# Substitutions in a minibinder against integration host factor subunit alpha

The starting design was a 93-residue minibinder that laid three helices against integration host factor subunit alpha, part of a DNA-bending protein from Pseudomonadota. All structures and binding outcomes here were computed predictions, and none was measured in an experiment.

Target sequence: MAITKADLVEMLHDRIGFSKKEARELVETSLNEIRLALANGEEVKLSGFGKFELRDKPPRPGRNPKTGEEVTITARRVVNFRPSQVLKARVNGERTE

Starting design: SPAKVGQIIALAMLHRLMNMVLIRTFVKQGVSVKTAETIFRNLHDLFVDIVEGIAGDDPQAKAMLEVVKDIMKKDTERTIKEYAKAEAEAQAQ

In silico complex, binder last:
């Protein structure tokens, strides 16, 4: 079962006592926190989960999948997520002993 | 279930992000350390209930649940300490 943003807003309102507006703003701002920090050139560290960081990628050749035409994939800044060791072990099904 | 595992991870990450947002919001509003602590602890309890509900009887999800519960507990304790420090610094100005 997937939890929706609307579900979270209701739970924050009912359980914590935020107004519906405050809960909605909290959910939206929290989801955007990573995007906004990275847009400002900052890393985002989530202790216990890992770190979102920026990597610069050089230009490289690519191909338009619809036309088959060769195009240049321009230089770009991409987001990498570096999981913590604990999270890596669980996602890969490994046990840490 | 990989889908349940992913949801549990995503919700635990959202919990951390909400704590980060709430620290800043509460400092601006001048929320007392005691009131903020109550809210951070209640928020933690809410997210634990959500992820436990998602995990249900699924063994893979239950294994991940134990990991994220520990992370969220430690994050909540750190958040309360960070808030007390940030609030004290704002008051000193």
């Amino acid at each position: 079962m997937a939890i929706t943003k609307a579900d979270l807003v209701e739970m924050l309102h009912d359980r914590i006592g935020f107004s519906k507006k405050e809960a909605r703003e909290l959910v939206e701002t929290s989801l955007n926190e990573i995007r906004l920090a990275l847009a400002n050139g900052e890393e985002v560290k989530l202790s216990g989960f890992g770190k979102f960081e920026l990597r610069d990628k050089p230009p490289r050749p690519g191909r338009n999948p619809k036309t088959g035409e060769e195009v240049t994939i321009t230089a770009r800044r991409v987001v990498n997520f570096r999981p913590s060791q604990v999270l890596k072990a669980r996602v890969n099904g490994e046990r840490t002993e | 279930s990989p889908a349940k595992v992913g949801q549990i991870i995503a919700l635990a990450m959202l919990h951390r992000l909400m704590n980060m947002v709430l620290i800043r919001t509460f400092v601006k509003q001048g929320v007392s350390v005691k009131t903020a602590e109550t809210i951070f602890r209640n928020l933690h309890d809410l997210f634990v209930d959500i992820v436990e509900g998602i995990a249900g009887d699924d063994p893979q999800a239950k294994a991940m649940l134990e990991v994220v519960k520990d992370i969220m507990k430690k994050d909540t304790e750190r958040t309360i300490k960070e808030y007390a420090k940030a609030e004290a610094e704002a008051q000193a100005q």

Binder helix 1 ran across a largely hydrophobic surface. Its M13 lay against target L46, F49 and F52, while its L14, L17, M18, V21 and L22 followed the target helix spanning L26 to I34. On binder helix 2, L46 and I50 covered the region around target M11, and on helix 3, M64, V67 and I71 reached the patches around target R90 and F49. Salt bridges joined binder R24 to target E33 and binder D49 to target R15.

Each trial made substitutions in the parent, the best binder up to that point, and was ranked against it.

## Trial 1: M18→I/I50→Y/I71→S

M18→I/I50→Y/I71→S ranked lower than the starting design. Binder M18 had touched target L12, L26 and V27, binder I50 target I3 and M11, and binder I71 target G48 and F49. The variant could not be placed reliably. Branching at 18, bulk at 50 or lost hydrophobic surface at 71 could each have been responsible.

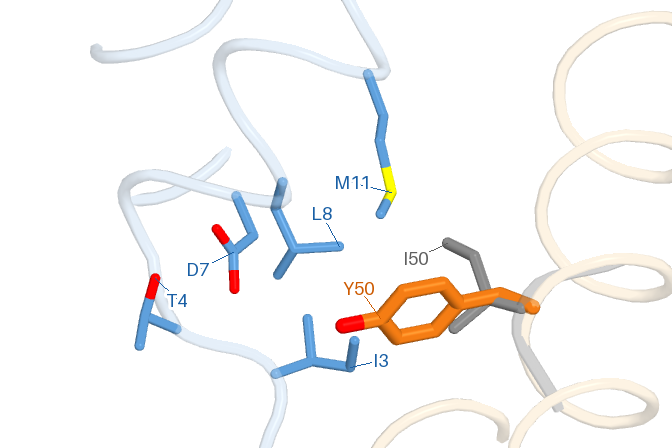
I50→Y is overlaid on the parent's pose, with the old side chain gray, the new one orange, and target I3, T4, D7, L8 and M11 blue. Here and below, any dashes link polar atoms that lie close in one sampled model; some don't hold up in repeat predictions, and the text doesn't count them.

## Trial 2: M18→L/F26→Y

M18→L/F26→Y ranked far higher and became the parent. Binder L18 kept target L26 but let go of L12 and V27, and binder Y26 grazed target F18, where phenylalanine had made no consistent contact. Elsewhere on helix 1, L14 gained target L8, R16 engaged target F49 and the S47 backbone, and L17 lost target L46. The helix may have settled differently, but neither substitution could be credited alone.

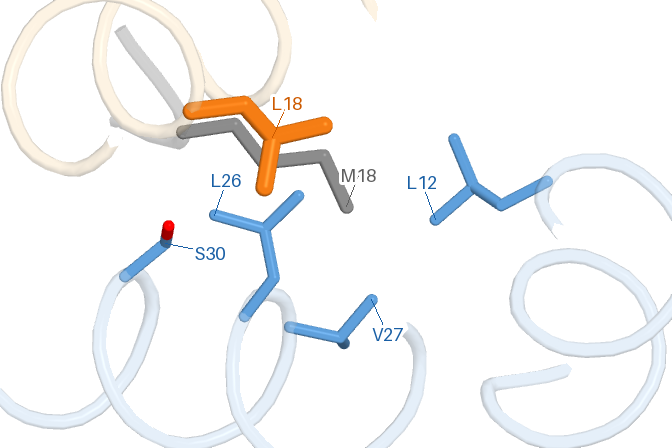
M18→L is shown beside target L12, L26, V27 and S30.

## Trial 3: M13→Y/D45→Q

With M13→Y/D45→Q, the design ranked far lower. Binder M13 had nestled among target L46, F49, F52 and F81, whereas binder D45 had only brushed target R15. No dependable pose emerged. A rigid, polar-tipped ring in that hydrophobic pocket seemed the likelier cause.

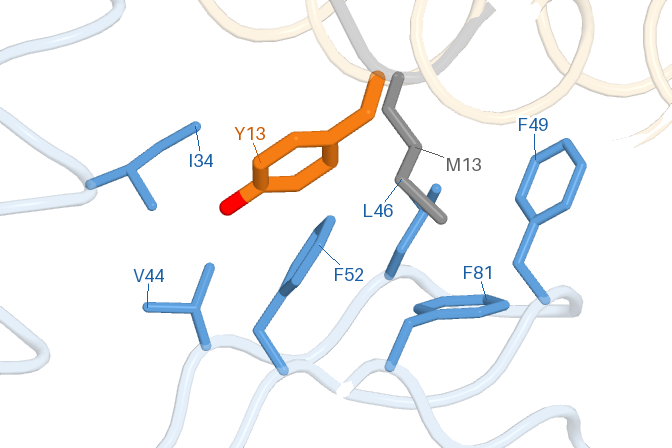
M13→Y is shown among target I34, V44, L46, F49, F52 and F81.

## Trial 4: Q7→E

Q7→E alone ranked far lower. Early in binder helix 1, the glutamate kept glutamine's contact with target A2 and added a hydrogen bond to the backbone of target I3, while binder V67 lost target V86. These small changes did not explain so large a drop.

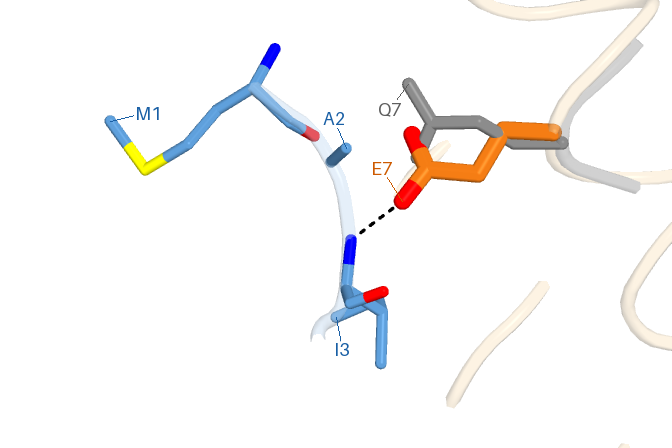
Q7→E is shown next to target M1, A2 and I3.

## Trial 5: Q7→E/R16→Q/L18→M

The combination Q7→E/R16→Q/L18→M ranked higher and was carried forward. Binder E7 again bonded to the target I3 backbone. Binder Q16 preserved the hydrogen bond to the target S47 backbone but leaned on target L46 and S47 instead of F49. The restored M18 regained target V27, and binder L17 recovered target L46, though a few contacts elsewhere disappeared.

Since Q7→E had hurt on its own, the gain presumably depended on position 16, position 18 or both. A shorter, neutral side chain may have fitted better beside the target strand, and flexible methionine reached further along the target helix.

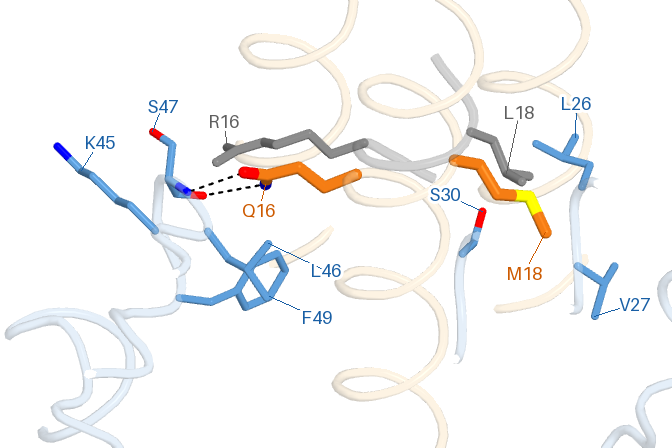
R16→Q and L18→M are shown with target L26, V27, L46, S47 and F49.

## Trial 6: L14→Y/L46→D

L14→Y/L46→D ranked far below the new parent. Binder L14 had rested on target S30 and L31, and binder L46 on target M11, L12, R15 and I16. The variant's placement was uncertain. Tyrosine may have crowded the first site, and aspartate would be costly to bury in the second, even near an arginine.

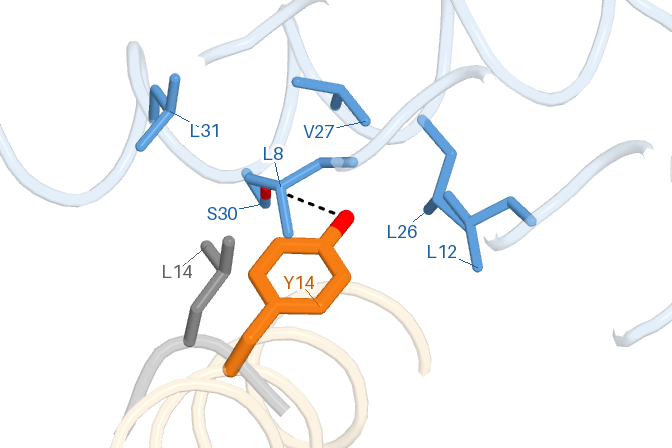
L14→Y is shown among target L8, L12, L26, V27, S30 and L31.

## Trial 7: H15→K/Y26→K/A63→Q

H15→K/Y26→K/A63→Q left the ranking essentially unchanged, and the parent stayed. Before and after, binder position 15 had no stable partner, 26 skimmed target F18, and 63 skimmed target R90. Binder I39 lost target I16. These peripheral positions apparently had room for long polar side chains.

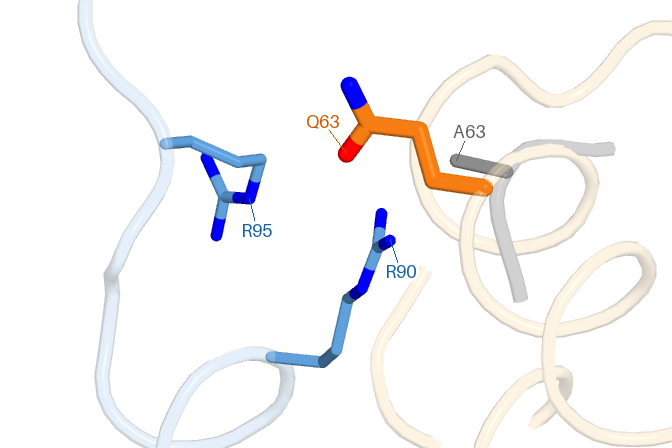
A63→Q is shown near target R90 and R95.

## Trial 8: M18→L/A63→D

A much lower rank followed M18→L/A63→D. Leucine again kept target L26 and gave up V27. On binder helix 3, D63 replaced alanine's glancing contact with a backbone hydrogen bond to target R90 and a salt bridge to target R95, so new polar contacts were no guarantee of improvement. Because M18→L had been part of the large gain in trial 2, the cost may have come from the aspartate or from leucine's changed surroundings, now including binder E7 and Q16.

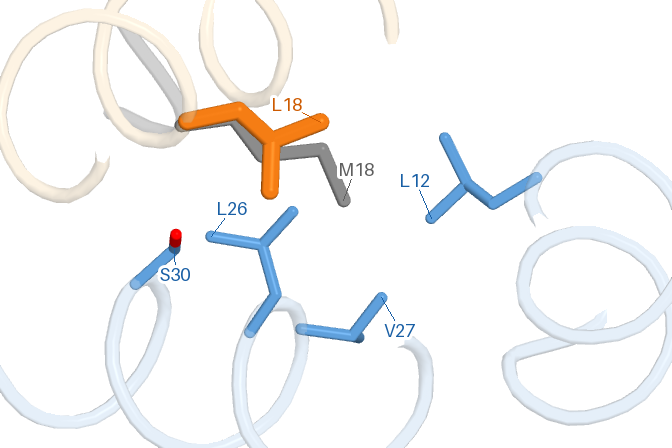
M18→L is shown against target L12, L26, V27 and S30.

## Trial 9: Q16→H/L46→F/M64→I

Q16→H/L46→F/M64→I also ranked far lower. In the parent, binder Q16 had bonded to the target S47 backbone, binder L46 had sat among target M11, L12, R15 and I16, and binder M64 had lain along target R90. Without a trustworthy pose for the variant, a broken hydrogen bond, an oversized ring and a poorly fitting branch all remained possible causes.

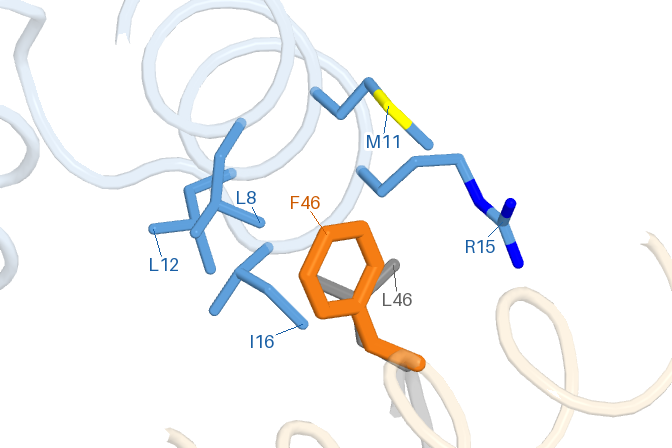
Binder L46→F is shown with target L8, M11, L12, R15 and I16.

## Trial 10: M13→D

By itself, M13→D sent the design far down the ranking. Methionine had reached target L46, F49 and F52, but aspartate reached only L46. The short, charged side chain probably both left the aromatic pocket underfilled and paid a penalty for leaving water.

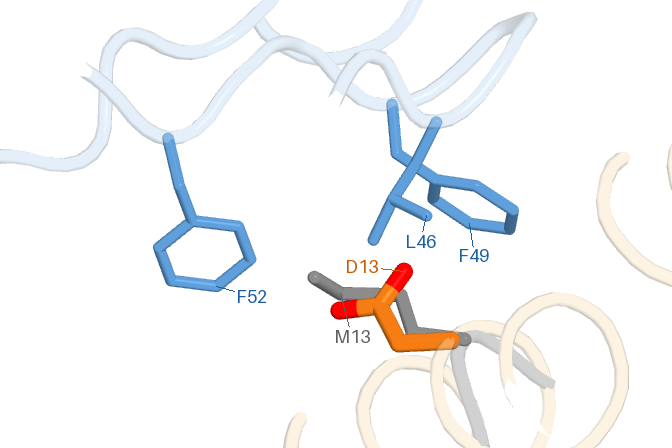
M13→D is shown facing target L46, F49 and F52.

## Trial 11: V21→R/D45→E

V21→R/D45→E ranked about level with the parent and was not kept. Binder R21 held on to target L26, perhaps through its aliphatic stem, but lost target T29. Binder E45, like the aspartate before it, made only faint contact with target R15.

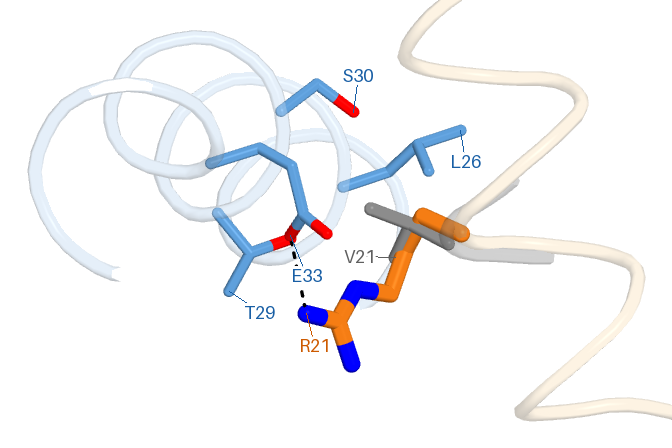
V21→R is shown alongside target L26, T29, S30 and E33.

## Trial 12: A12→G

A12→G ranked higher and became the parent. Removing this methyl group from helix 1 left position 12 only just touching target F49. Binder V68 on helix 3 now met that ring, while binder M13 lost target F52. Glycine usually destabilizes a helix, but here the extra room may have let target F49 settle against helix 3.

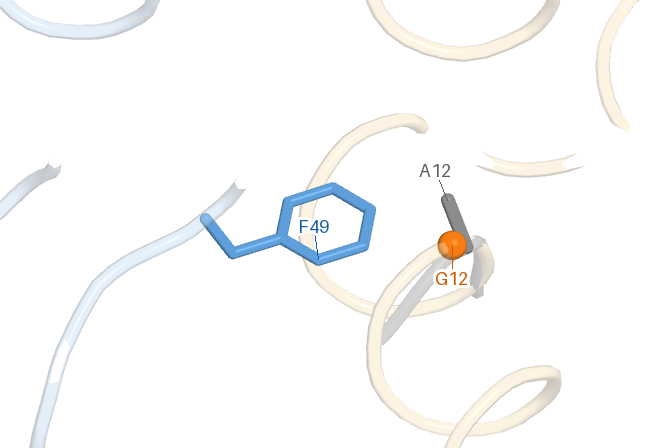
A12→G is shown beside target F49.

## Trial 13: F47→I

F47→I made no real difference to the rank and was not retained. On binder helix 2, phenylalanine had pressed against target L8, which isoleucine scarcely reached. Binder M13 and V21 gained target F52 and S30, respectively, and binder M18 lost target V27. The ring at 47 appeared dispensable.

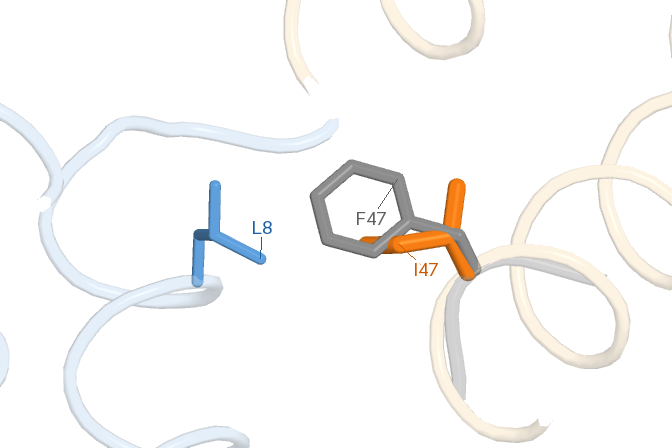
F47→I is shown next to target L8.

## Trial 14: M18→I/L22→S

The pair M18→I/L22→S ranked lower. Binder I18 kept target L26 but lost V27. Binder L22 had covered target F18 and L26, whereas serine merely brushed L26. Contacts elsewhere shifted both ways, but thinner hydrophobic cover around target L26 was a plausible cause, with neither substitution isolated.

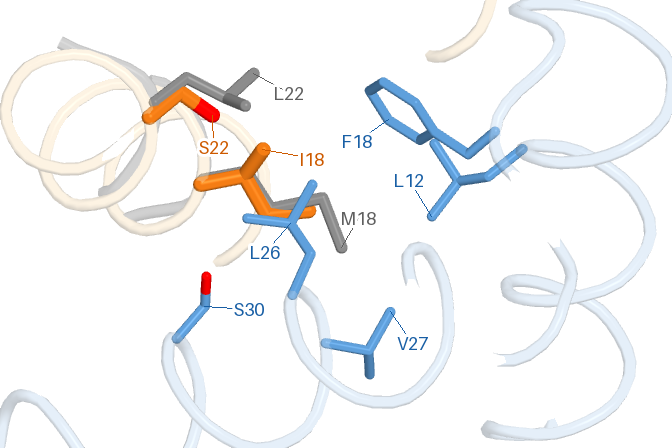
M18→I and L22→S are shown with target L12, F18, L26, V27 and S30.

## Trial 15: Q16→R/V21→I

Q16→R/V21→I came out far lower than the parent. Arginine kept the bond to the target S47 backbone but moved from target L46 to F49, and isoleucine added target S30 and E33 to valine's L26 and T29. Despite further gains elsewhere, binder L14 lost target S30, and binder L17 lost target E33 and L46. The larger side chains may have eased the middle of helix 1 away from the target.

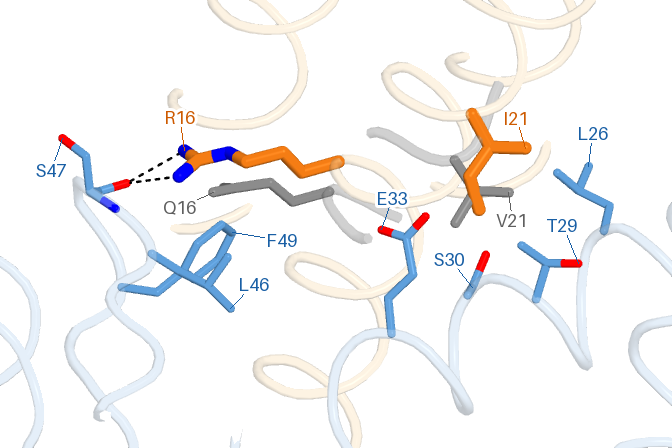
Q16→R and V21→I are shown with target L26, T29, S30, E33, L46, S47 and F49.

## Trial 16: M13→I/R78→K

M13→I/R78→K ranked much the same, so the parent stood. Binder I13 retained target L46 and F49 but lost F81, and on helix 3, K78 touched target S47 as lightly as arginine had. The pocket around position 13 seemed to accept another aliphatic side chain of similar size.

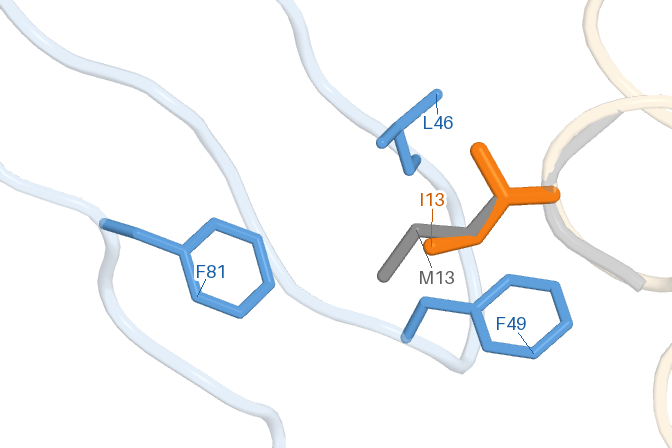
M13→I is shown among target L46, F49 and F81.

## The final design: Q7→E/A12→G/R16→Q/F26→Y

The best design was the variant from trial 12. It ranked far higher than the start and had a confidently predicted interface, with binder position 18 back at its original methionine.

Final design: SPAKVGEIIALGMLHQLMNMVLIRTYVKQGVSVKTAETIFRNLHDLFVDIVEGIAGDDPQAKAMLEVVKDIMKKDTERTIKEYAKAEAEAQAQ

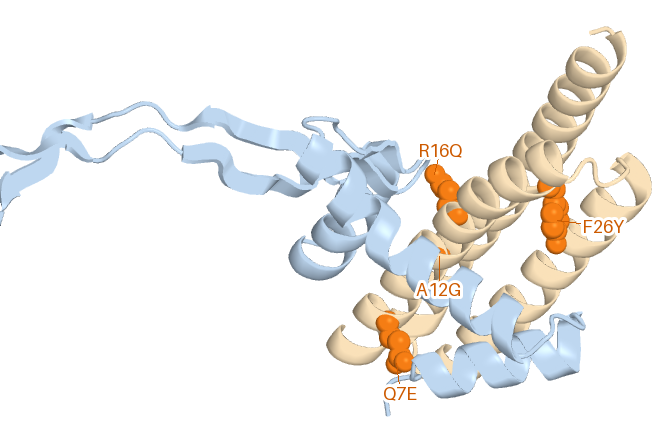
The whole complex is shown with the target pale blue, the binder pale orange, and Q7→E, A12→G, R16→Q and F26→Y as orange spheres.

## What this target wants from a binder

The predictions favored a hydrophobic face on helix 1. Binder position 13 suited methionine or isoleucine against target L46 and F49. The best design kept L14, L17, M18, V21 and L22 along the target helix from L26 to I34, although the preference at 18 was never isolated. Glycine outranked alanine at binder position 12, beside target F49. At binder position 16, glutamine bonded to the target S47 backbone appeared preferable to arginine or histidine, always in combined substitutions.

Binder L46 and I50 on helix 2 and M64 and I71 on helix 3 extended the hydrophobic face, and every variant that changed them, along with other positions, ranked lower. The salt bridges from binder R24 and D49 to target E33 and R15 persisted but went untested. Binder positions 15, 21, 26, 45, 47 and 78 tolerated at least some change.

The predictions most clearly disfavored aspartate at binder position 13. Less directly, they argued against aromatic rings at 13, 14, 46 and 50, and small polar or charged residues at 22, 46 and 71. Nor did they reliably reward extra hydrogen bonds or salt bridges: binder E7 ranked far lower when introduced alone, yet belonged to the best design.